The starting design was an 84-residue helical minibinder set against a DUF2218 domain-containing protein from Microvirga. All structures and effects described here came from computing and comparing predicted complexes, not from measurement.

Target sequence: MAALRSEASVGTLVPDRYLAQLCQHLSREVTATYSGREGRAEFGFGQCKLQTGRRALMLVVEAEDENSLARVQHIVSSYLKRSMWREKPTINWIRKSD

Starting binder: SLEEFLEDAGMMSEEEFREFLEEVAEDPEKRARAEAVLRLFEEARRRGSEEALRHIRRAVFGYFDGEGFSEEAVRAAAEALRNQ

Structure prediction before any mutation:
């Protein structure tokens, strides 16, 4: 059974910084790791994969149902809005079909 | 709980939190509320009230979700300070 998936790209000149901050912070409550330009967080009800580009932090979230997908999206969005508050990020989730 | 983790797991230090409130207070439409929250934050820090700080963070996190400063959370912070 295929998981539901959404993606977002968040503009920033320091994507490595925010990837590390998010993964380090989340690791206090969930399994979250990062290495180089990639990171991953496991929430049990879903997961988020992170990757840096040159001027963006790229996000992929997955979950098995709509409510869980929305929950992962909310968690990740809330953290980024607070950590990146000076940049006033706009985070638009785009649903992906399999 | 994960909800408490989300409210308490801010990625803002106390100095960043102050800077954020000061920046919001530059907007004349938001100044009165931002300054009131800043005063509560500074008093909670001065008195070492972890309970009041938790409520103040909760009040501000609603702002990032587009709900503005939670009046209920602000009241809870003020009450926590009165009980200490």
């Amino acid at each position: 059974m295929a998981a539901l998936r959404s993606e977002a790209s968040v503009g920033t000149l320091v994507p490595d910084r925010y990837l590390a901050q998010l993964c380090q912070h989340l690791s206090r409550e969930v399994t979250a790791t990062y290495s180089g330009r990639e990171g991953r967080a496991e929430f049990g009800f879903g997961q988020c994969k992170l990757q840096t580009g040159r001027r963006a932090l790229m996000l992929v979230v997955e979950a098995e149902d709509e409510n869980s997908l929305a929950r992962v999206q909310h968690i990740v969005s809330s953290y980024l809005k607070r950590s990146m508050w000076r940049e006033k990020p706009t985070i638009n989730w785009i649903r992906k079909s399999d | 709980s994960l909800e408490e983790f989300l409210e308490d797991a801010g990625m803002m230090s106390e100095e960043e939190f102050r800077e954020f409130l000061e920046e919001v207070a530059e907007d004349p439409e938001k100044r009165a509320r931002a300054e009131a929250v800043l005063r509560l934050f500074e008093e909670a820090r001065r008195r070492g009230s972890e309970e009041a700080l938790r409520h103040i963070r909760r009040a501000v996190f609603g702002y990032f979700d587009g709900e503005g400063f939670s009046e209920e959370a602000v009241r809870a912070a003020a009450e926590a300070l009165r009980n200490q």

On the binder's first helix, L2 lay against target F45, and F5 nestled among target H25, L26, E29 and Y79. Binder L6 met target I75 and Y79 and made a backbone hydrogen bond to target R82. In the following loop, M11 touched target Q21, H25, Y79 and S83.

Target W85 was surrounded by binder M12 from the loop, E19, F20 and E23 from helix 2, and F64 from helix 4. Binder E19 and E23 also formed salt bridges with target R86 and K88, respectively. Binder F61 and F64 leaned on target R82, and binder D65 hydrogen-bonded to target S78. This design was the first incumbent, the running best on which each candidate was built and against which it was judged.

## Candidate 1: E3K

E3K left predicted affinity essentially unchanged. In binder helix 1, E3 had only grazed target R71, and the lysine found no lasting partner. Binder L6 lost contact with target Y79. Position 3 seemed too peripheral for its charge to matter much, and the substitution was not kept.

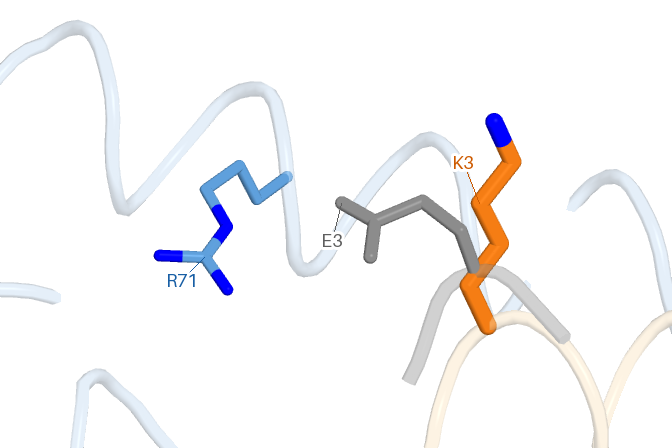
E3K is shown near target R71, with the old side chain gray, the new one orange and the target residue blue. The close-ups each come from a single predicted structure, whose polar contacts are dashed; the text follows the consensus of the predictions, so the two can differ.

## Candidate 2: A59L

With A59L, predicted affinity fell. A59, in binder helix 4, had no stable contact with the target, and the variant could not be placed reliably, so contacts did not explain the result. The larger side chain may have disturbed the binder's own packing.

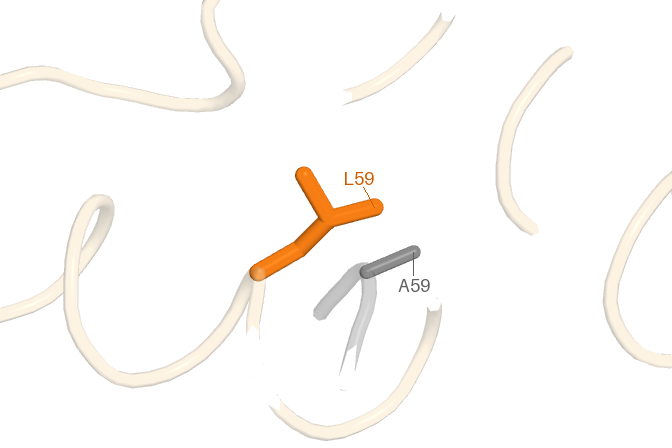
A59L is shown with no target residue near enough to draw.

## Candidate 3: F5W/G10N/F20D/E23K

Predicted affinity fell sharply with F5W/G10N/F20D/E23K, and no dependable pose emerged. The substitutions enlarged the ring beside target H25 and Y79, replaced a flexible loop glycine, put a charge where binder F20 had met target W85, and reversed the charge facing target K88. Any of these could have contributed.

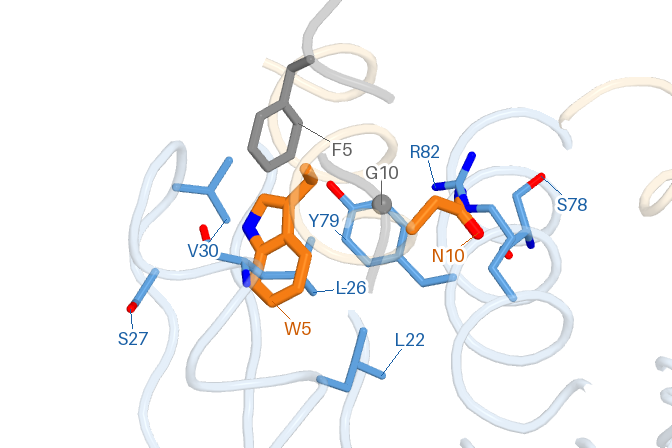
F5W and G10N are overlaid on the earlier pose, near target residues including L26, Y79 and R82.

## Candidate 4: F5L/E16F/F61H/D65P

F5L/E16F/F61H/D65P brought a large fall in predicted affinity and left the binding mode uncertain. The binder gave up phenylalanines that had rested on target Y79 and R82, and an acid at the fringe of target W85 and R86. Proline removed the side chain bonded to target S78 and may also have strained helix 4, but the effects could not be separated.

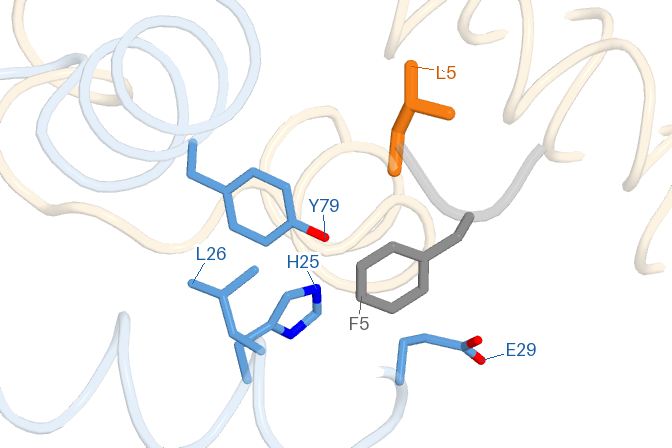
F5L is laid onto the earlier pose beside target H25, L26, E29 and Y79.

## Candidate 5: F20L

F20L alone made predicted affinity fall. In binder helix 2, F20 had lain against target W85, whereas the variant had no reliable placement. Since leucine is also hydrophobic, the size or flatness of the ring probably mattered, either against the tryptophan or within the binder.

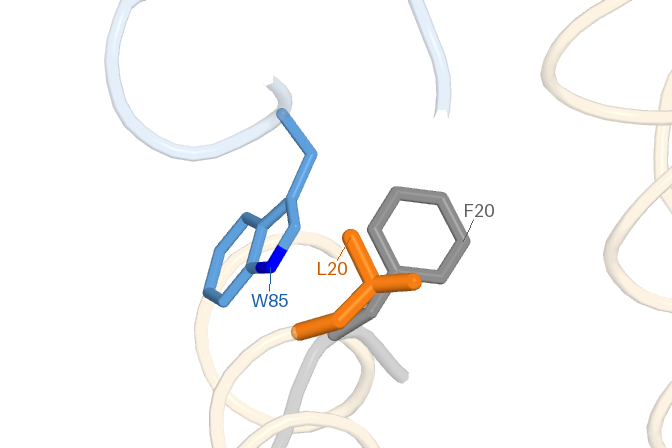
F20L is shown beside target W85.

## Candidate 6: L2V/F5Y/E16R/F20R

For L2V/F5Y/E16R/F20R, predicted affinity fell steeply, with no convincing pose. The helix 1 changes altered side chains touching target F45 and Y79. The arginines brought positive charge to the helix facing target W85, R86 and K88, so repulsion was one plausible cause.

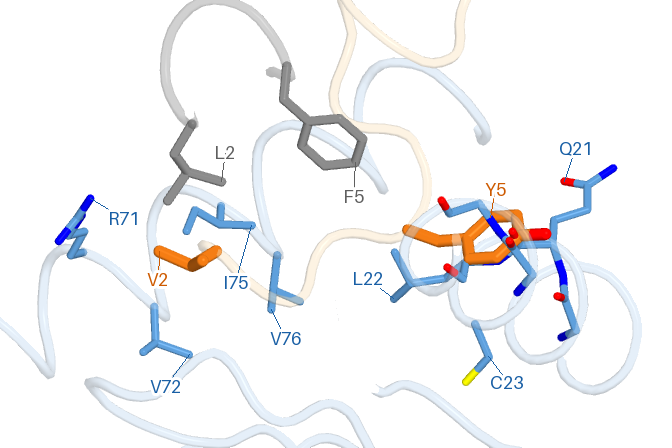
F5Y and L2V are overlaid on the earlier pose, with target residues including Q21, H25, R71 and I75.

## Candidate 7: E7F/E16D/E23D/R45A

For E7F/E16D/E23D/R45A, predicted affinity rose steeply. Binder E7 had lacked a steady partner, but F7 lay against target H25 and R28, whose flat side-chain groups suit an aromatic ring. Where E16 had only brushed target W85 and R86, the shorter D16 hydrogen-bonded to the former and formed a salt bridge with the latter. Binder D23 preserved the contacts with target W85 and K88, and position 45, in helix 3, made no lasting contact in either form.

The binder also shifted. Its D8 gained a backbone hydrogen bond to target R82 and its M11 reached target W85, while F5 left target E29 and L6 left target I75 and Y79. No substitution could take sole credit, and all four were carried forward in the new incumbent.

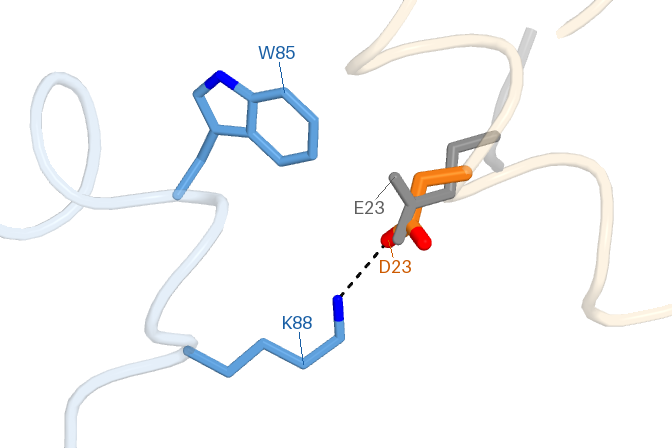
E23D is shown with target W85 and K88.

## Candidate 8: M11F

Predicted affinity rose with M11F. This binder loop position touched target W85 both before and after, but a rigid ring may have fitted the indole better than flexible methionine did. Nearby, binder F7 gained contact with target Q24 and a backbone hydrogen bond to target Y79, and binder G10 gained a backbone hydrogen bond to target Q21. This candidate became the incumbent.

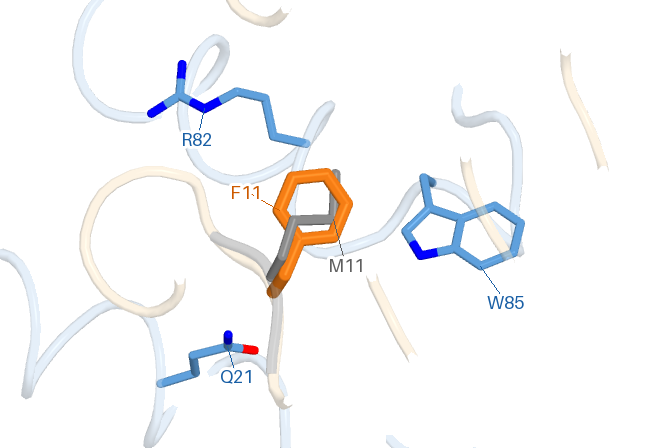
M11F is shown among target Q21, R82 and W85.

## Candidate 9: A9S/M12F/D16E/D23E

A9S/M12F/D16E/D23E produced a fall in predicted affinity. Binder S9 retained the backbone bond to target R82, and F12 touched target Q21 in addition to R17. Both lengthened acids kept their partners among target W85, R86 and K88. The contacts therefore offered no clear explanation, and the incumbent stood.

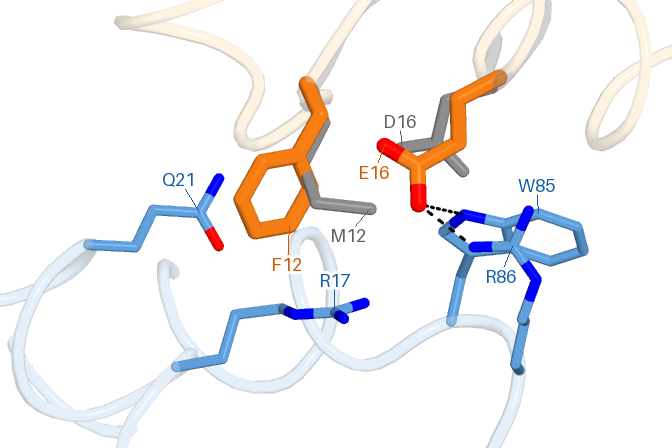
D16E and M12F appear with target R17, Q21, W85 and R86.

## Candidate 10: D16L

After D16L, predicted affinity fell a long way, and the pose became uncertain. Leucine is close to aspartate in shape, but its side chain can neither hydrogen-bond to target W85 nor pair with target R86. This spot on binder helix 2 appeared to need polar chemistry.

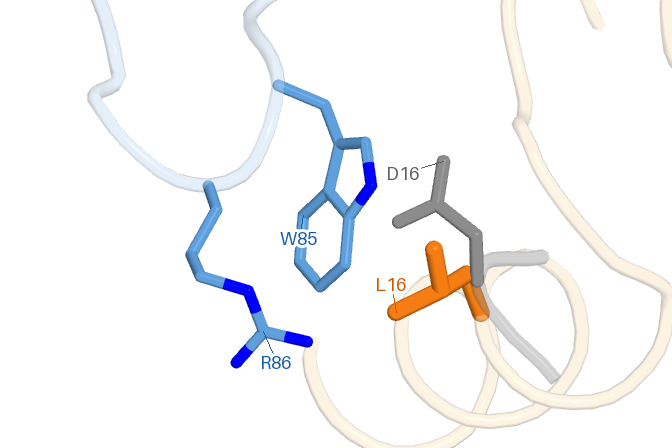
D16L is shown next to target W85 and R86.

## Candidate 11: F11H

F11H caused a large fall in predicted affinity. Unlike phenylalanine, histidine held no steady contact with target W85, and the binder shifted so that its M12 met that residue. Binder F7 lost target Q24 and its backbone bond to target Y79, while binder D8 lost its salt bridge with target R28. A smaller, more polar ring apparently could not anchor the loop.

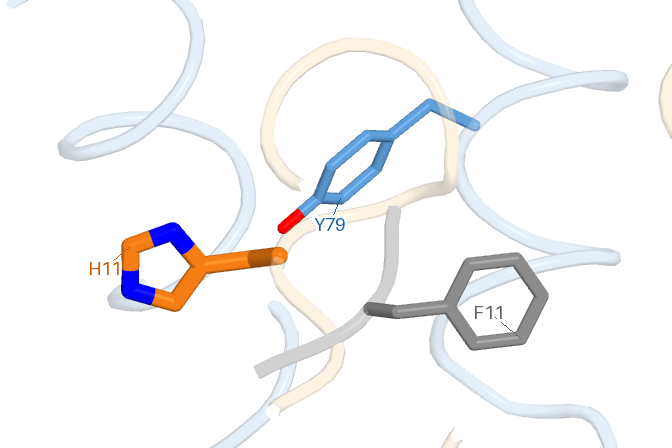
F11H is shown near target Y79, with the old binder laid onto the new pose.

## Candidate 12: E4I/D8G/F11R/E19M

Predicted affinity fell heavily with E4I/D8G/F11R/E19M, which gave no trustworthy pose. Binder E4 had only skimmed target R28, but D8 and E19 had formed salt bridges with target R28 and R86, respectively. Losing those acids, or replacing the ring on target W85 with a charged group, could each have played a part.

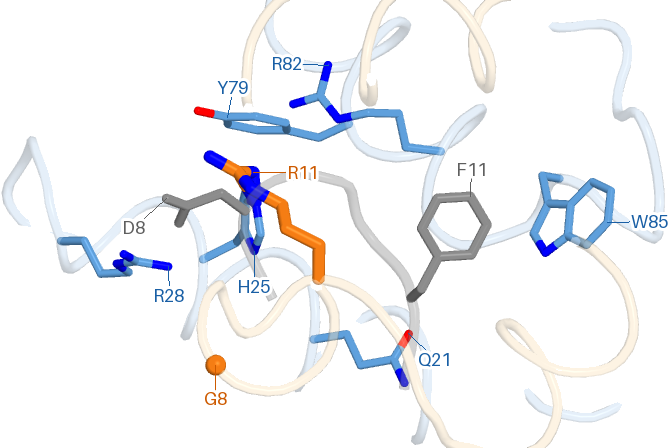
F11R and D8G appear with target residues including R28, R82 and W85.

## Candidate 13: D16F

With D16F, predicted affinity fell far below the incumbent's, and the binder could not be positioned with confidence. An aromatic ring seemed no more able than leucine to replace the aspartate's polar bonds to target W85 and R86.

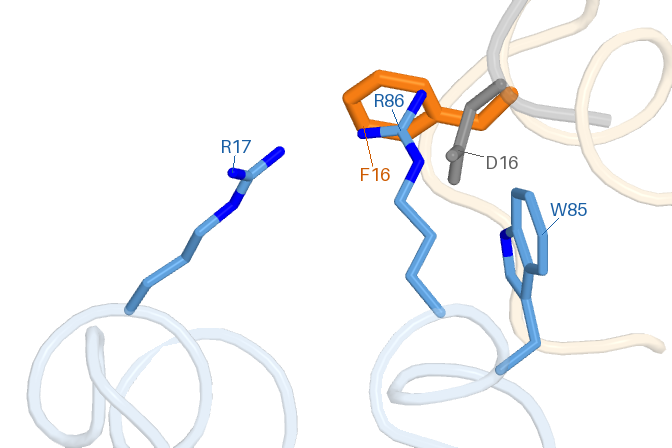
D16F is shown with target R17, W85 and R86.

## Candidate 14: D8A

D8A led to a fall in predicted affinity. Alanine at this helix 1 position kept the backbone hydrogen bond to target R82 but lost the salt bridge with target R28. Binder F7 also lost its backbone bond to target Y79, suggesting that the charge pair helped seat this end of the helix.

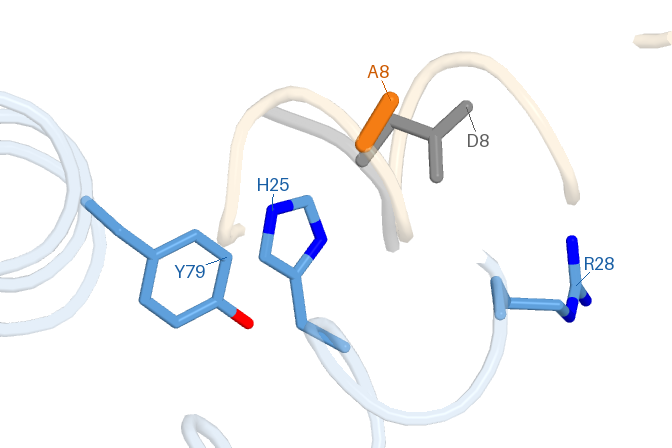
D8A is shown beside target H25, R28 and Y79.

## Candidate 15: D16N

Predicted affinity fell with D16N. The neutral amide still hydrogen-bonded to target W85, but the salt bridge to target R86 was gone. The fall was smaller than with leucine or phenylalanine, which suggested that hydrogen bonding and charge each contributed.

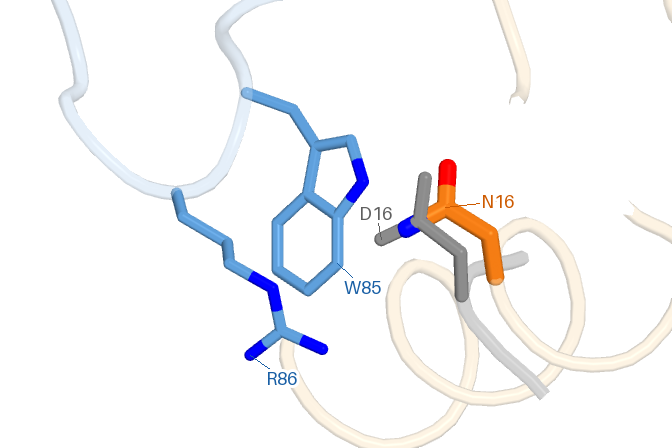
D16N appears alongside target W85 and R86.

## Candidate 16: F7E/D16E/A45E/F61N

F7E/D16E/A45E/F61N made predicted affinity fall sharply and left the pose unresolved. The binder lost the ring lying on target Q24, H25 and R28 and another on target R82. Those losses were plausible causes, though a role for the longer acid at binder position 16 or the new charge at 45 could not be excluded.

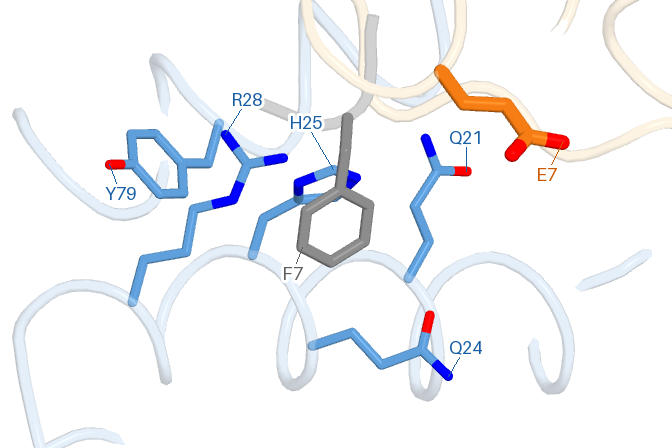
F7E is shown among target Q21, Q24, H25, R28 and Y79.

## Candidate 17: D8T/F11V/F61W/F64D

With D8T/F11V/F61W/F64D came a steep fall in predicted affinity and no reliable complex. The acid paired with target R28 was removed, and the loop side chain on target W85 shrank. In binder helix 4, one ring on target R82 grew and the other became an acid. The effect of the tryptophan could not be read apart from the rest.

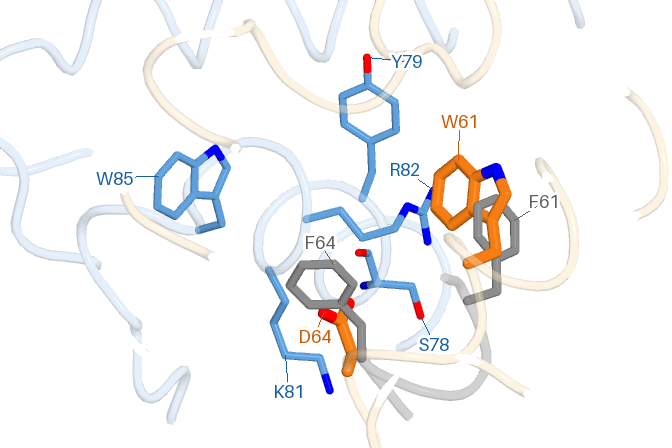
F61W and F64D are laid onto the earlier pose near target S78, Y79, K81, R82 and W85.

## Candidate 18: F64E

On its own, F64E made predicted affinity fall greatly, leaving the binder's placement in doubt. F64 had rested against target K81, R82 and W85. Although an acid might seem suited to basic neighbours, lysine and arginine also have long hydrocarbon stems, and together with the indole these probably favored a broad nonpolar partner.

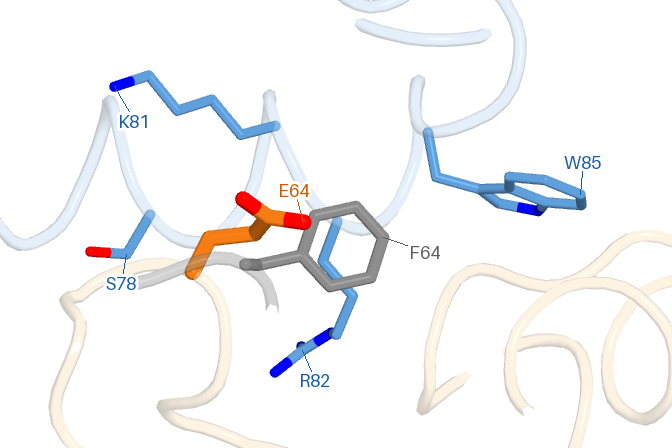
F64E is shown with target S78, K81, R82 and W85.

## Candidate 19: D8L/A9Q/F20I/F64D

Predicted affinity fell far with D8L/A9Q/F20I/F64D, and no credible pose was found. Binder A9 had bonded to target R82 through the backbone, so the role of glutamine was unclear. The other substitutions removed the acid facing target R28 and rings bordering target W85, all at positions where single changes had already lowered predicted affinity.

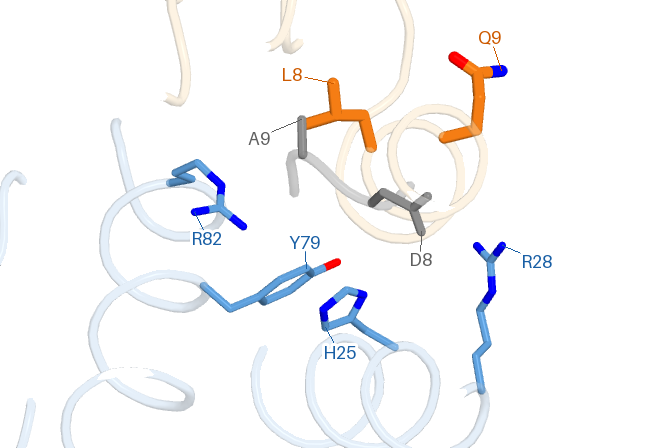
D8L and A9Q are overlaid on the earlier pose beside target H25, R28, Y79 and R82.

## The resulting design and its interface

The best design overall was candidate 8, which carried E7F/M11F/E16D/E23D/R45A relative to the start. Its predicted affinity was far higher than the starting design's, and its interface was modelled with confidence.

Final binder: SLEEFLFDAGFMSEEDFREFLEDVAEDPEKRARAEAVLRLFEEAARRGSEEALRHIRRAVFGYFDGEGFSEEAVRAAAEALRNQ

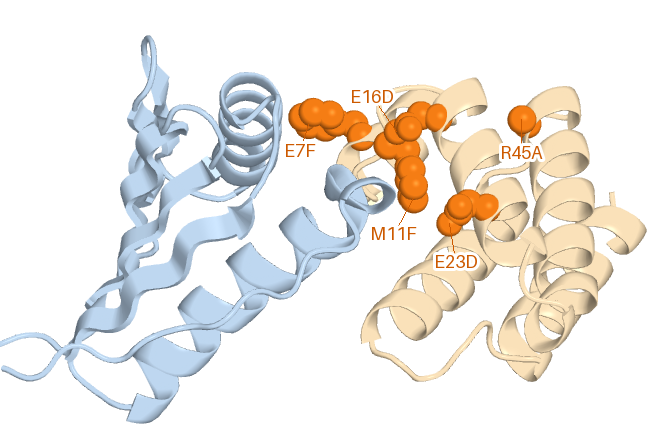
The whole final complex is shown with the target pale blue, the binder pale orange and the side chains that differ from the start as orange spheres.

The predictions favored a binder that surrounded target W85 with hydrophobic rings, namely phenylalanines at binder positions 11, 20 and 64, each supported by a single substitution. Binder F7 covered target Q24, H25 and R28, and binder F61 lay on target R82, though these positions were changed only in combinations. Binder residues 7 to 10 added backbone hydrogen bonds to target Y79, R82 and Q21.

Around these rings, the predictions favored acids facing the target's basic residues: binder D8 for target R28, binder D16 and E19 for target R86, and binder D23 for target K88. The evidence was clearest for D8 and for D16, which also hydrogen-bonded to target W85. The changes to avoid, by these predictions, were removing the charge at binder position 8 or 16, especially with a hydrophobic residue at 16, trading the phenylalanines around target W85 for smaller or more polar side chains, and enlarging binder A59 to leucine.